A glutamate in a loop just beyond a helix was the most distinctive residue of this site on the CRISPR-associated endoribonuclease Cas2, because both chains of the starting antibody Fv converged on it. All structures and effects described here came from computation, with no experimental measurement.

Target sequence: MRYYILVYDVNEKRVVKVHRLLRRYLQWRQRSVFEGYLADEELGELLRRLDSIIDESEDSVVFYSLPSDKVVHSFHIGAPPDRFENVL

Starting design: VH: QVQLVQSGAEVKKPGSSVKVSCKASGYDFLSYLISWVRQAPGQGLEYLGYIFPLISYTNYNEKFKGRVTITADKSTSTAYMELSSLRSEDTAVYYCARFEGVSLERPEIAVWGQGTMVTVSS VL: DVVMTQSPLSLPVTLGQPASISCRSSQSLLDDKGNNYLNWFQQRPGQSPRRLIYKASNRASGVPDRFSGSGSGTDFTLKISRVEAEDVGVYYCMQSLELPPTFGQGTKLEIK

Folding the sequences together gives this model.
């Protein structure tokens, strides 16, 4: 199980589908940023599902893989990012 | 620059196994798929399978009925392909090849290794 | 599996003349976003394959502009506007729409 930070730039025609898909696996932080833990099997499934939605000629989805969330130090300027309400 | 350097030629007897290595350099080994493709003498190209080294996710061509095993050693940036129960028709040049990006369903081969000749003869 | 069929299988060409290679797939390689998942590779004598064209019409980095790809759906063409001596070799199409990726039989280009 590894920690991921996902950043995407997806055409408006597909962005709602991508956002809905990502919410099933990761926690939305802001705008085009998701993060969270994924088992290897979950990452594989997510990658296959993204392949079916995105247009490889113009869309971009980038994963940053980390050993844990404890190596991440984040800070903000301005309003704090939204709290994730689905953490249960 | 991206390089894929394969192990040397091998001569094997029918019924044995062969394990070919592919050492990657010039890029982040964990971030790309590595595939294996073979070419029998005077013939075309045939896909064997791939591995995504970050998570050890594999895909295999069903034609080989479980005779192919693809692995990766993250510490040495090396992928391996093992073909078991060798037959004379497995005589071929075996290539490793790196994909462009991480598309598990629609892999697009971009960079090829130099090839490894495997000869299966009695 | 998607069957890829190339023609011709042997292509003798005079230096400086154009060459054209056809590739046909047993099913459409066009996805619902308008992308054609068809690739072309060149294999020079004694060498490994080299990518020429991806997504039917895009030249790979370092490929001369005398190479061009066209077509959509099931019918695709690789064209060489002026054949040079270094173009001798075998050319393969490959579909990358679905697993397993599959290759055409190859077209051997020779200088006559």

Numbering runs sequentially along each chain, without an antibody scheme. That glutamate was target E56, and the light chain lay against it and the preceding residues. Heavy-chain CDR-H2 and CDR-H3 covered the target helix bearing L47, R48 and D51.

The takeaway for the first design, heavy-chain S103Y, was that predicted binding deteriorated sharply. This CDR-H3 serine had hydrogen-bonded to target D51, whereas the tyrosine variant could not be placed reliably. A rigid ring probably could not put its hydroxyl where serine's had been.

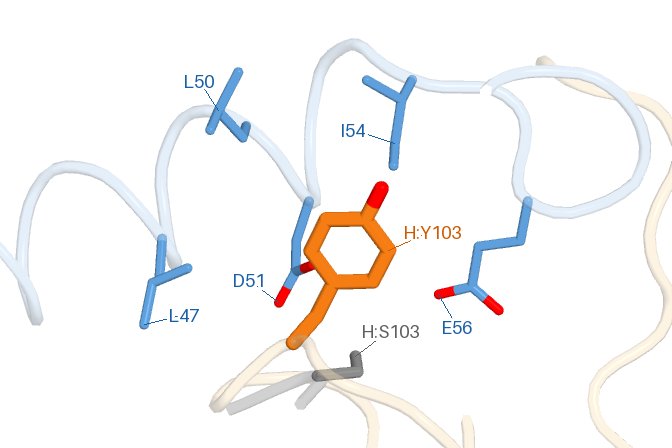
Heavy-chain S103Y overlaid on the earlier pose near target L47, D51 and E56, with the old side chain gray, the new one orange and target residues blue. These views use one predicted model apiece and draw its polar contacts as dashes; the text counts only contacts that most of the models share.

In terms of predicted binding, heavy-chain Y57D made the antibody far inferior to the starting design. The CDR-H2 tyrosine had hydrogen-bonded to target R48. Aspartate might have paired with that arginine, but no dependable complex emerged to explain the loss.

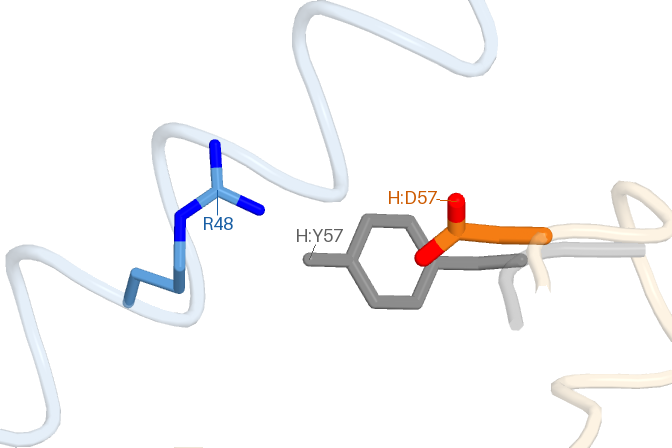
Heavy-chain Y57D overlaid on the earlier pose beside target R48.

What heavy-chain R106E did to modelled binding was reduce it greatly. The CDR-H3 arginine had only grazed target D51 and E56, and the variant's position was uncertain. Reversing the charge so close to those acids plausibly turned attraction into repulsion.

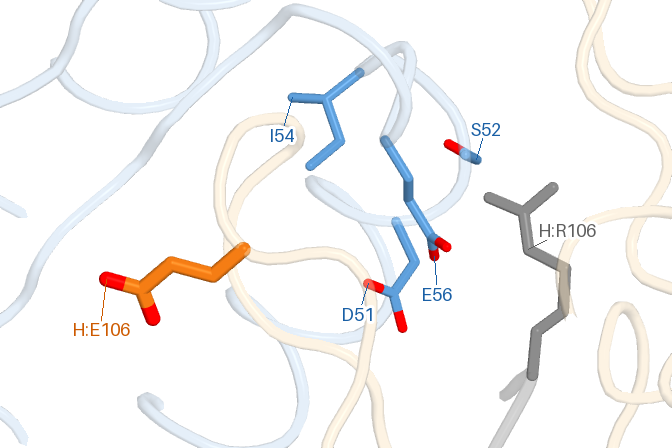
Heavy-chain R106E superimposed on the earlier pose near target D51 and E56.

With heavy-chain Y57E, computed binding deteriorated steeply versus the starting design. No trustworthy arrangement showed what, if anything, replaced the tyrosine's hydrogen bond to target R48. In this background, the longer acid failed as the shorter one had.

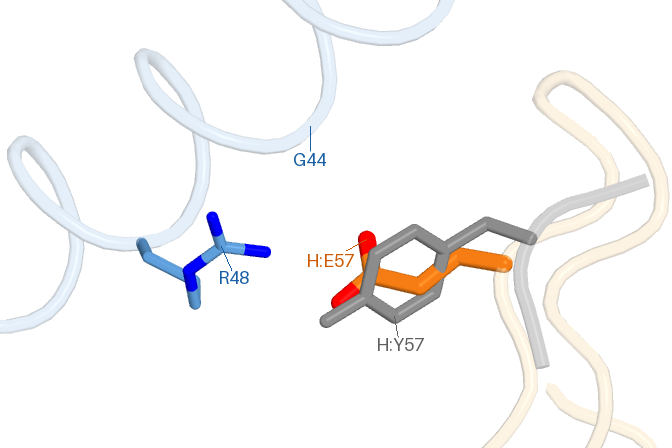
Heavy-chain Y57E overlaid on the earlier pose near target G44 and R48.

Following heavy-chain G101R, the antibody was expected to bind more tightly, and this became the best design so far. The CDR-H3 glycine had made no lasting contact, but arginine formed a salt bridge with target E56, and neighbouring heavy-chain V102 settled against target L47. The gain probably came from matching the acidic loop's charge, perhaps helped by that extra packing.

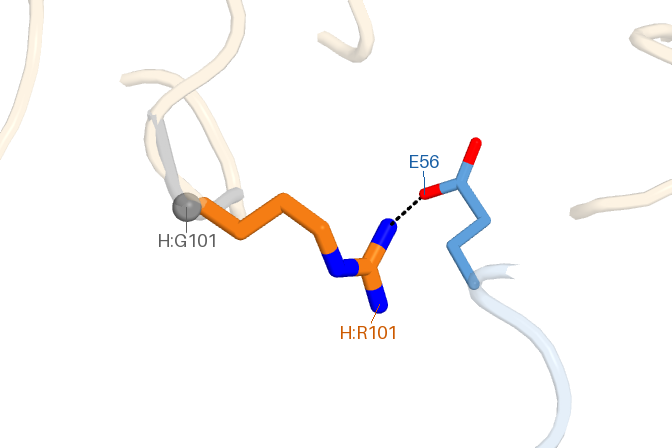
Heavy-chain G101R beside target E56.

For heavy-chain S103R, made with R101 now in place, the takeaway was that predicted binding held about steady. Serine's hydrogen bond to target D51 gave way to packing and salt bridges with target D51 and E56, while light-chain Y37 lost its packing against E56. Gains and losses may have cancelled, and serine was kept. Given the tyrosine result, a large residue here seemed acceptable when flexible and positive.

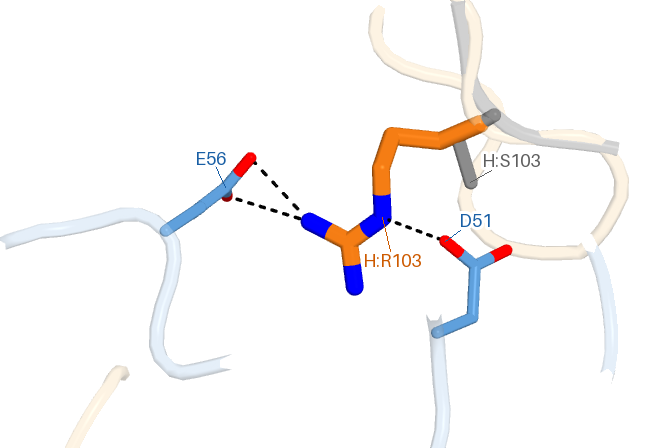
Heavy-chain S103R with target D51 and E56.

As far as modelled binding went, heavy-chain L104A left the antibody well below the best design so far. This CDR-H3 leucine had rested on target G44, L47 and R48, and the alanine variant found no convincing placement. A glycine leaves room on a helix surface, which leucine could presumably fill and alanine could not.

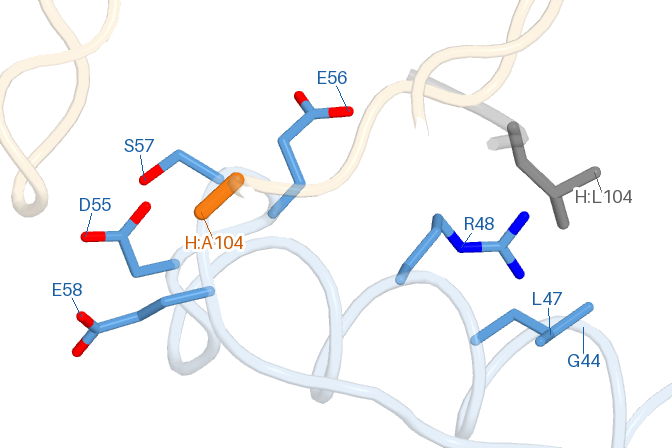
Heavy-chain L104A superimposed on the earlier pose near target G44, L47 and R48.

The effect of heavy-chain F52N on computed binding was to reduce it severely. The CDR-H2 phenylalanine had leaned on target L47. The variant's geometry was unresolved, but a small polar amide was probably a poor substitute for a ring against that hydrophobic side chain.

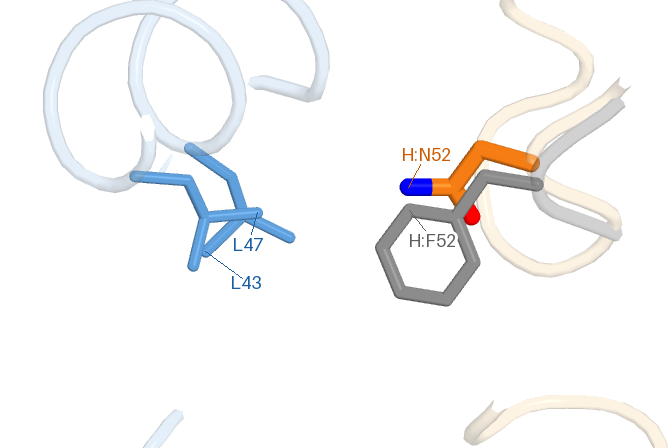
Heavy-chain F52N overlaid on the earlier pose near target L43 and L47.

With heavy-chain E108H, predicted binding fell far below that of the best design so far. This CDR-H3 glutamate had sat close to target E56, so replacing it might have relieved repulsion. Instead the complex could no longer be modelled with confidence, a result the contacts did not explain.

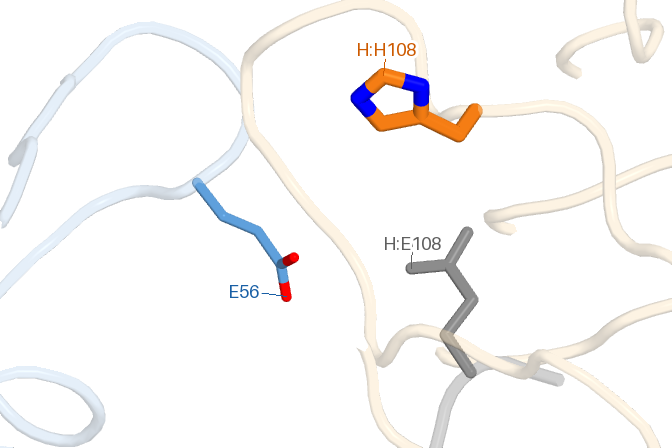
Heavy-chain E108H superimposed on the earlier pose beside target E56.

After heavy-chain I55R together with light-chain N35H, the antibody was expected to bind much less tightly. The CDR-H2 isoleucine had packed against target D40 and L43, and the CDR-L1 asparagine had hydrogen-bonded to target D55. With both changed and no reliable structure, neither mutation could be blamed alone.

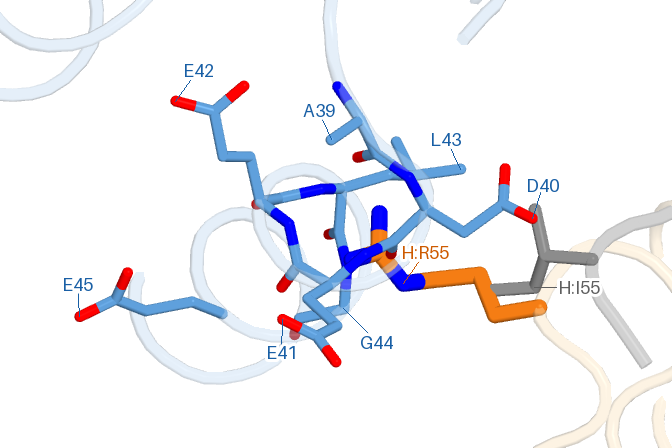
Heavy-chain I55R overlaid on the earlier pose near target D40 and L43.

The upshot of heavy-chain E105Q was that computed binding stayed about level. Like the CDR-H3 glutamate, glutamine lay against target R48, and it added a hydrogen bond to that residue's backbone. The negative charge here therefore seemed dispensable, though the mutation was not retained.

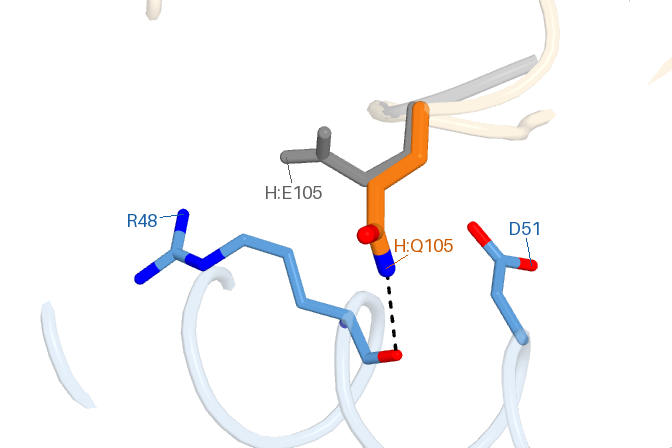
Heavy-chain E105Q with target R48 and D51.

In predicted binding, heavy-chain E105S with heavy-chain P107V was superior to the best design so far, and both mutations were carried forward. Position 105 exchanged its packing on target R48 for close contact and a hydrogen bond with target D51, an acid better suited to a hydroxyl than to another carboxylate. Position 107 made no persistent contact as proline or valine. It may have altered how CDR-H3 sat, so the credit could not be divided.

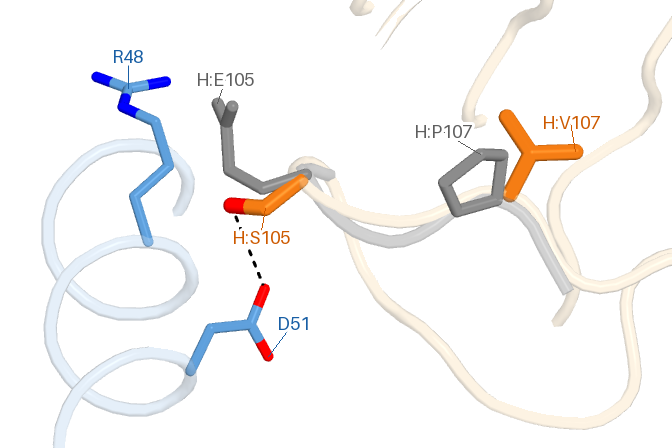
Heavy-chain E105S and P107V with target R48 and D51.

What light-chain K33H did to modelled binding was essentially nothing. The CDR-L1 lysine had hydrogen-bonded to the backbone of target S52 and rested against target I53 and D55. Histidine instead bonded to the backbone of target I53 and I54 and touched I54 and D55. One backbone grip apparently served as well as the other, and lysine stayed.

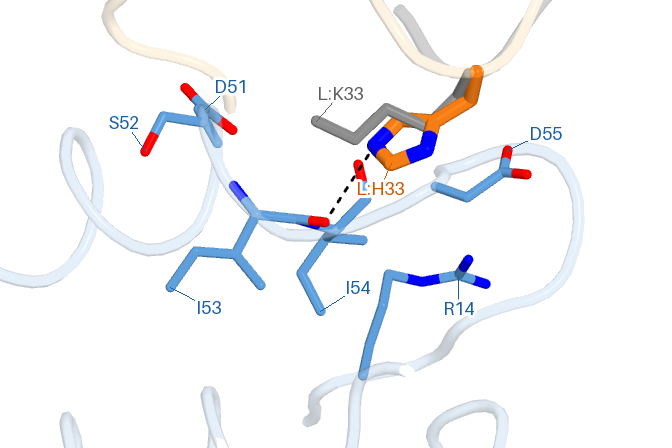
Light-chain K33H alongside target S52, I53, I54 and D55.

With heavy-chain R101H and light-chain Y37P, computed binding deteriorated versus the best design so far. The arginine's salt bridge to target E56 became a hydrogen bond from histidine, and proline lost the tyrosine's hydrogen bond and packing with the same glutamate. Heavy-chain L104 and S105 gained backbone hydrogen bonds to target D51, but these apparently did not offset the pair's looser hold on E56.

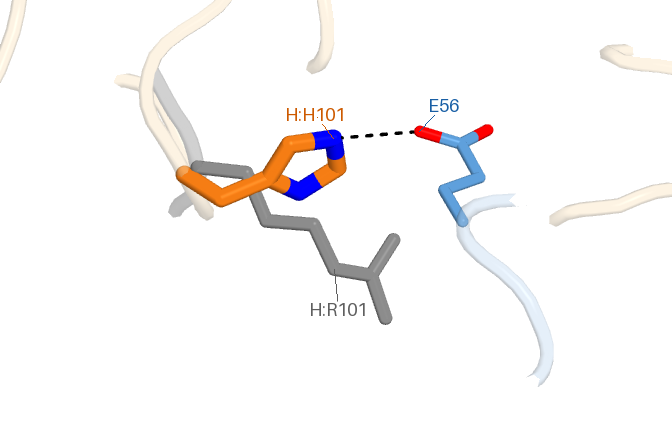
Heavy-chain R101H beside target E56.

Following heavy-chain R101F and V102T, the antibody was predicted to bind far less tightly. Phenylalanine merely brushed target E56, where arginine had made a salt bridge. Threonine gave up valine's packing on target L47 and scarcely reached target D51. Losing either the charge pair or the hydrophobic contact could have contributed.

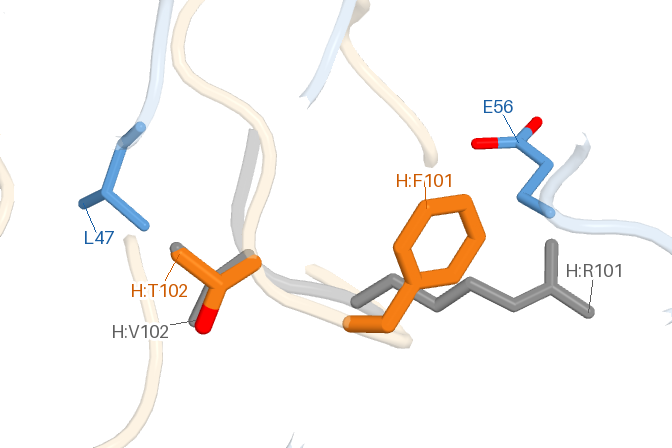
Heavy-chain R101F and V102T with target L47 and E56.

The takeaway for heavy-chain Y57D, now made alongside R101, S105 and V107, was that predicted binding improved, and the mutation was kept. Aspartate replaced tyrosine's hydrogen bond to target R48 with a salt bridge, while heavy-chain L104 and S105 gained backbone hydrogen bonds to target D51. The same mutation had fared very badly in the starting design. Perhaps heavy-chain E105, then lying against R48, had disfavoured another acid nearby, although no design isolated that possibility.

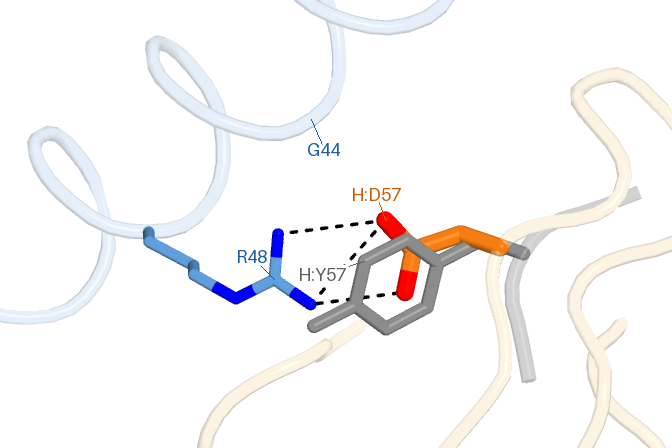
Heavy-chain Y57D with target G44 and R48.

In terms of expected binding, light-chain K33V with light-chain K55D made the antibody far inferior to the best design so far. K33 had hydrogen-bonded to the backbone of target S52 and I53 and lain against target I53 and D55, while K55 in CDR-L2 had packed and formed a salt bridge with target E56. The variant had no well-defined placement. Removing both lysines and adding an acid probably suited this acidic loop poorly, but the separate effects were unknown.

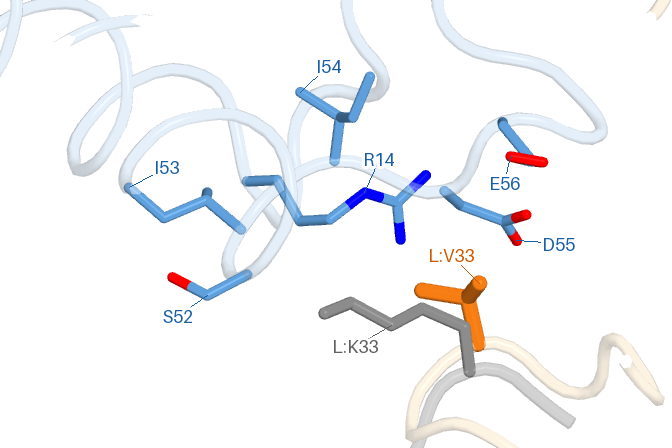
Light-chain K33V overlaid on the earlier pose near target S52, I53 and D55.

The best design overall carried heavy-chain Y57D, G101R, E105S and P107V, with the light chain unchanged. Its predicted binding was far better than that of the starting design, and its interface was modelled with confidence.

Final design: VH: QVQLVQSGAEVKKPGSSVKVSCKASGYDFLSYLISWVRQAPGQGLEYLGYIFPLISDTNYNEKFKGRVTITADKSTSTAYMELSSLRSEDTAVYYCARFERVSLSRVEIAVWGQGTMVTVSS VL: DVVMTQSPLSLPVTLGQPASISCRSSQSLLDDKGNNYLNWFQQRPGQSPRRLIYKASNRASGVPDRFSGSGSGTDFTLKISRVEAEDVGVYYCMQSLELPPTFGQGTKLEIK

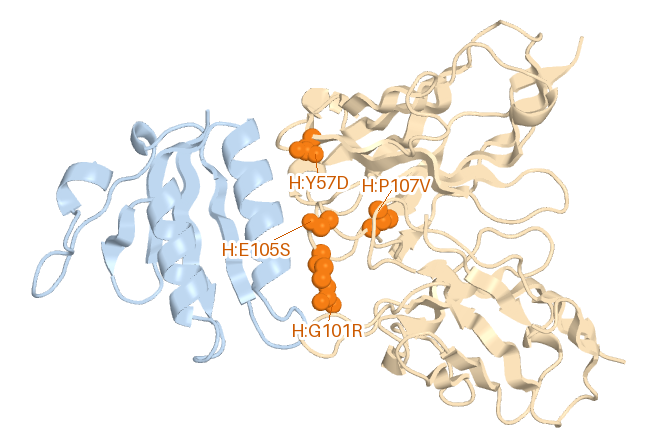
The whole final complex, with the target pale blue, the antibody pale orange and the side chains that differ from the start as orange spheres.

Along the target helix, the predictions favoured substantial hydrophobic side chains: heavy-chain F52 on target L47, and heavy-chain L104 over target G44, L47 and R48. Heavy-chain I55 extended that cover to target D40 and L43, and heavy-chain L54 to target R2 and S65. Target D51 was well served by small hydrogen-bond donors at heavy-chain 103 and 105. An aspartate at heavy-chain 57 suited target R48, but only after CDR-H3 had changed.

Around the acidic loop, the predictions favoured positive and polar partners. In the final model, heavy-chain R106 formed salt bridges with target D51 and E56, while heavy-chain R101 hydrogen-bonded to the E56 backbone instead of making its earlier salt bridge. Light-chain Y37 and K55 also held target E56, and light-chain K33 and N35 met target D55. The changes to avoid were shrinking the hydrophobic anchors or making them polar, putting tyrosine at heavy-chain 103, and stripping positive charge from around target E56. Heavy-chain E108 was also better kept than changed to histidine, however unfavourable its charge looked.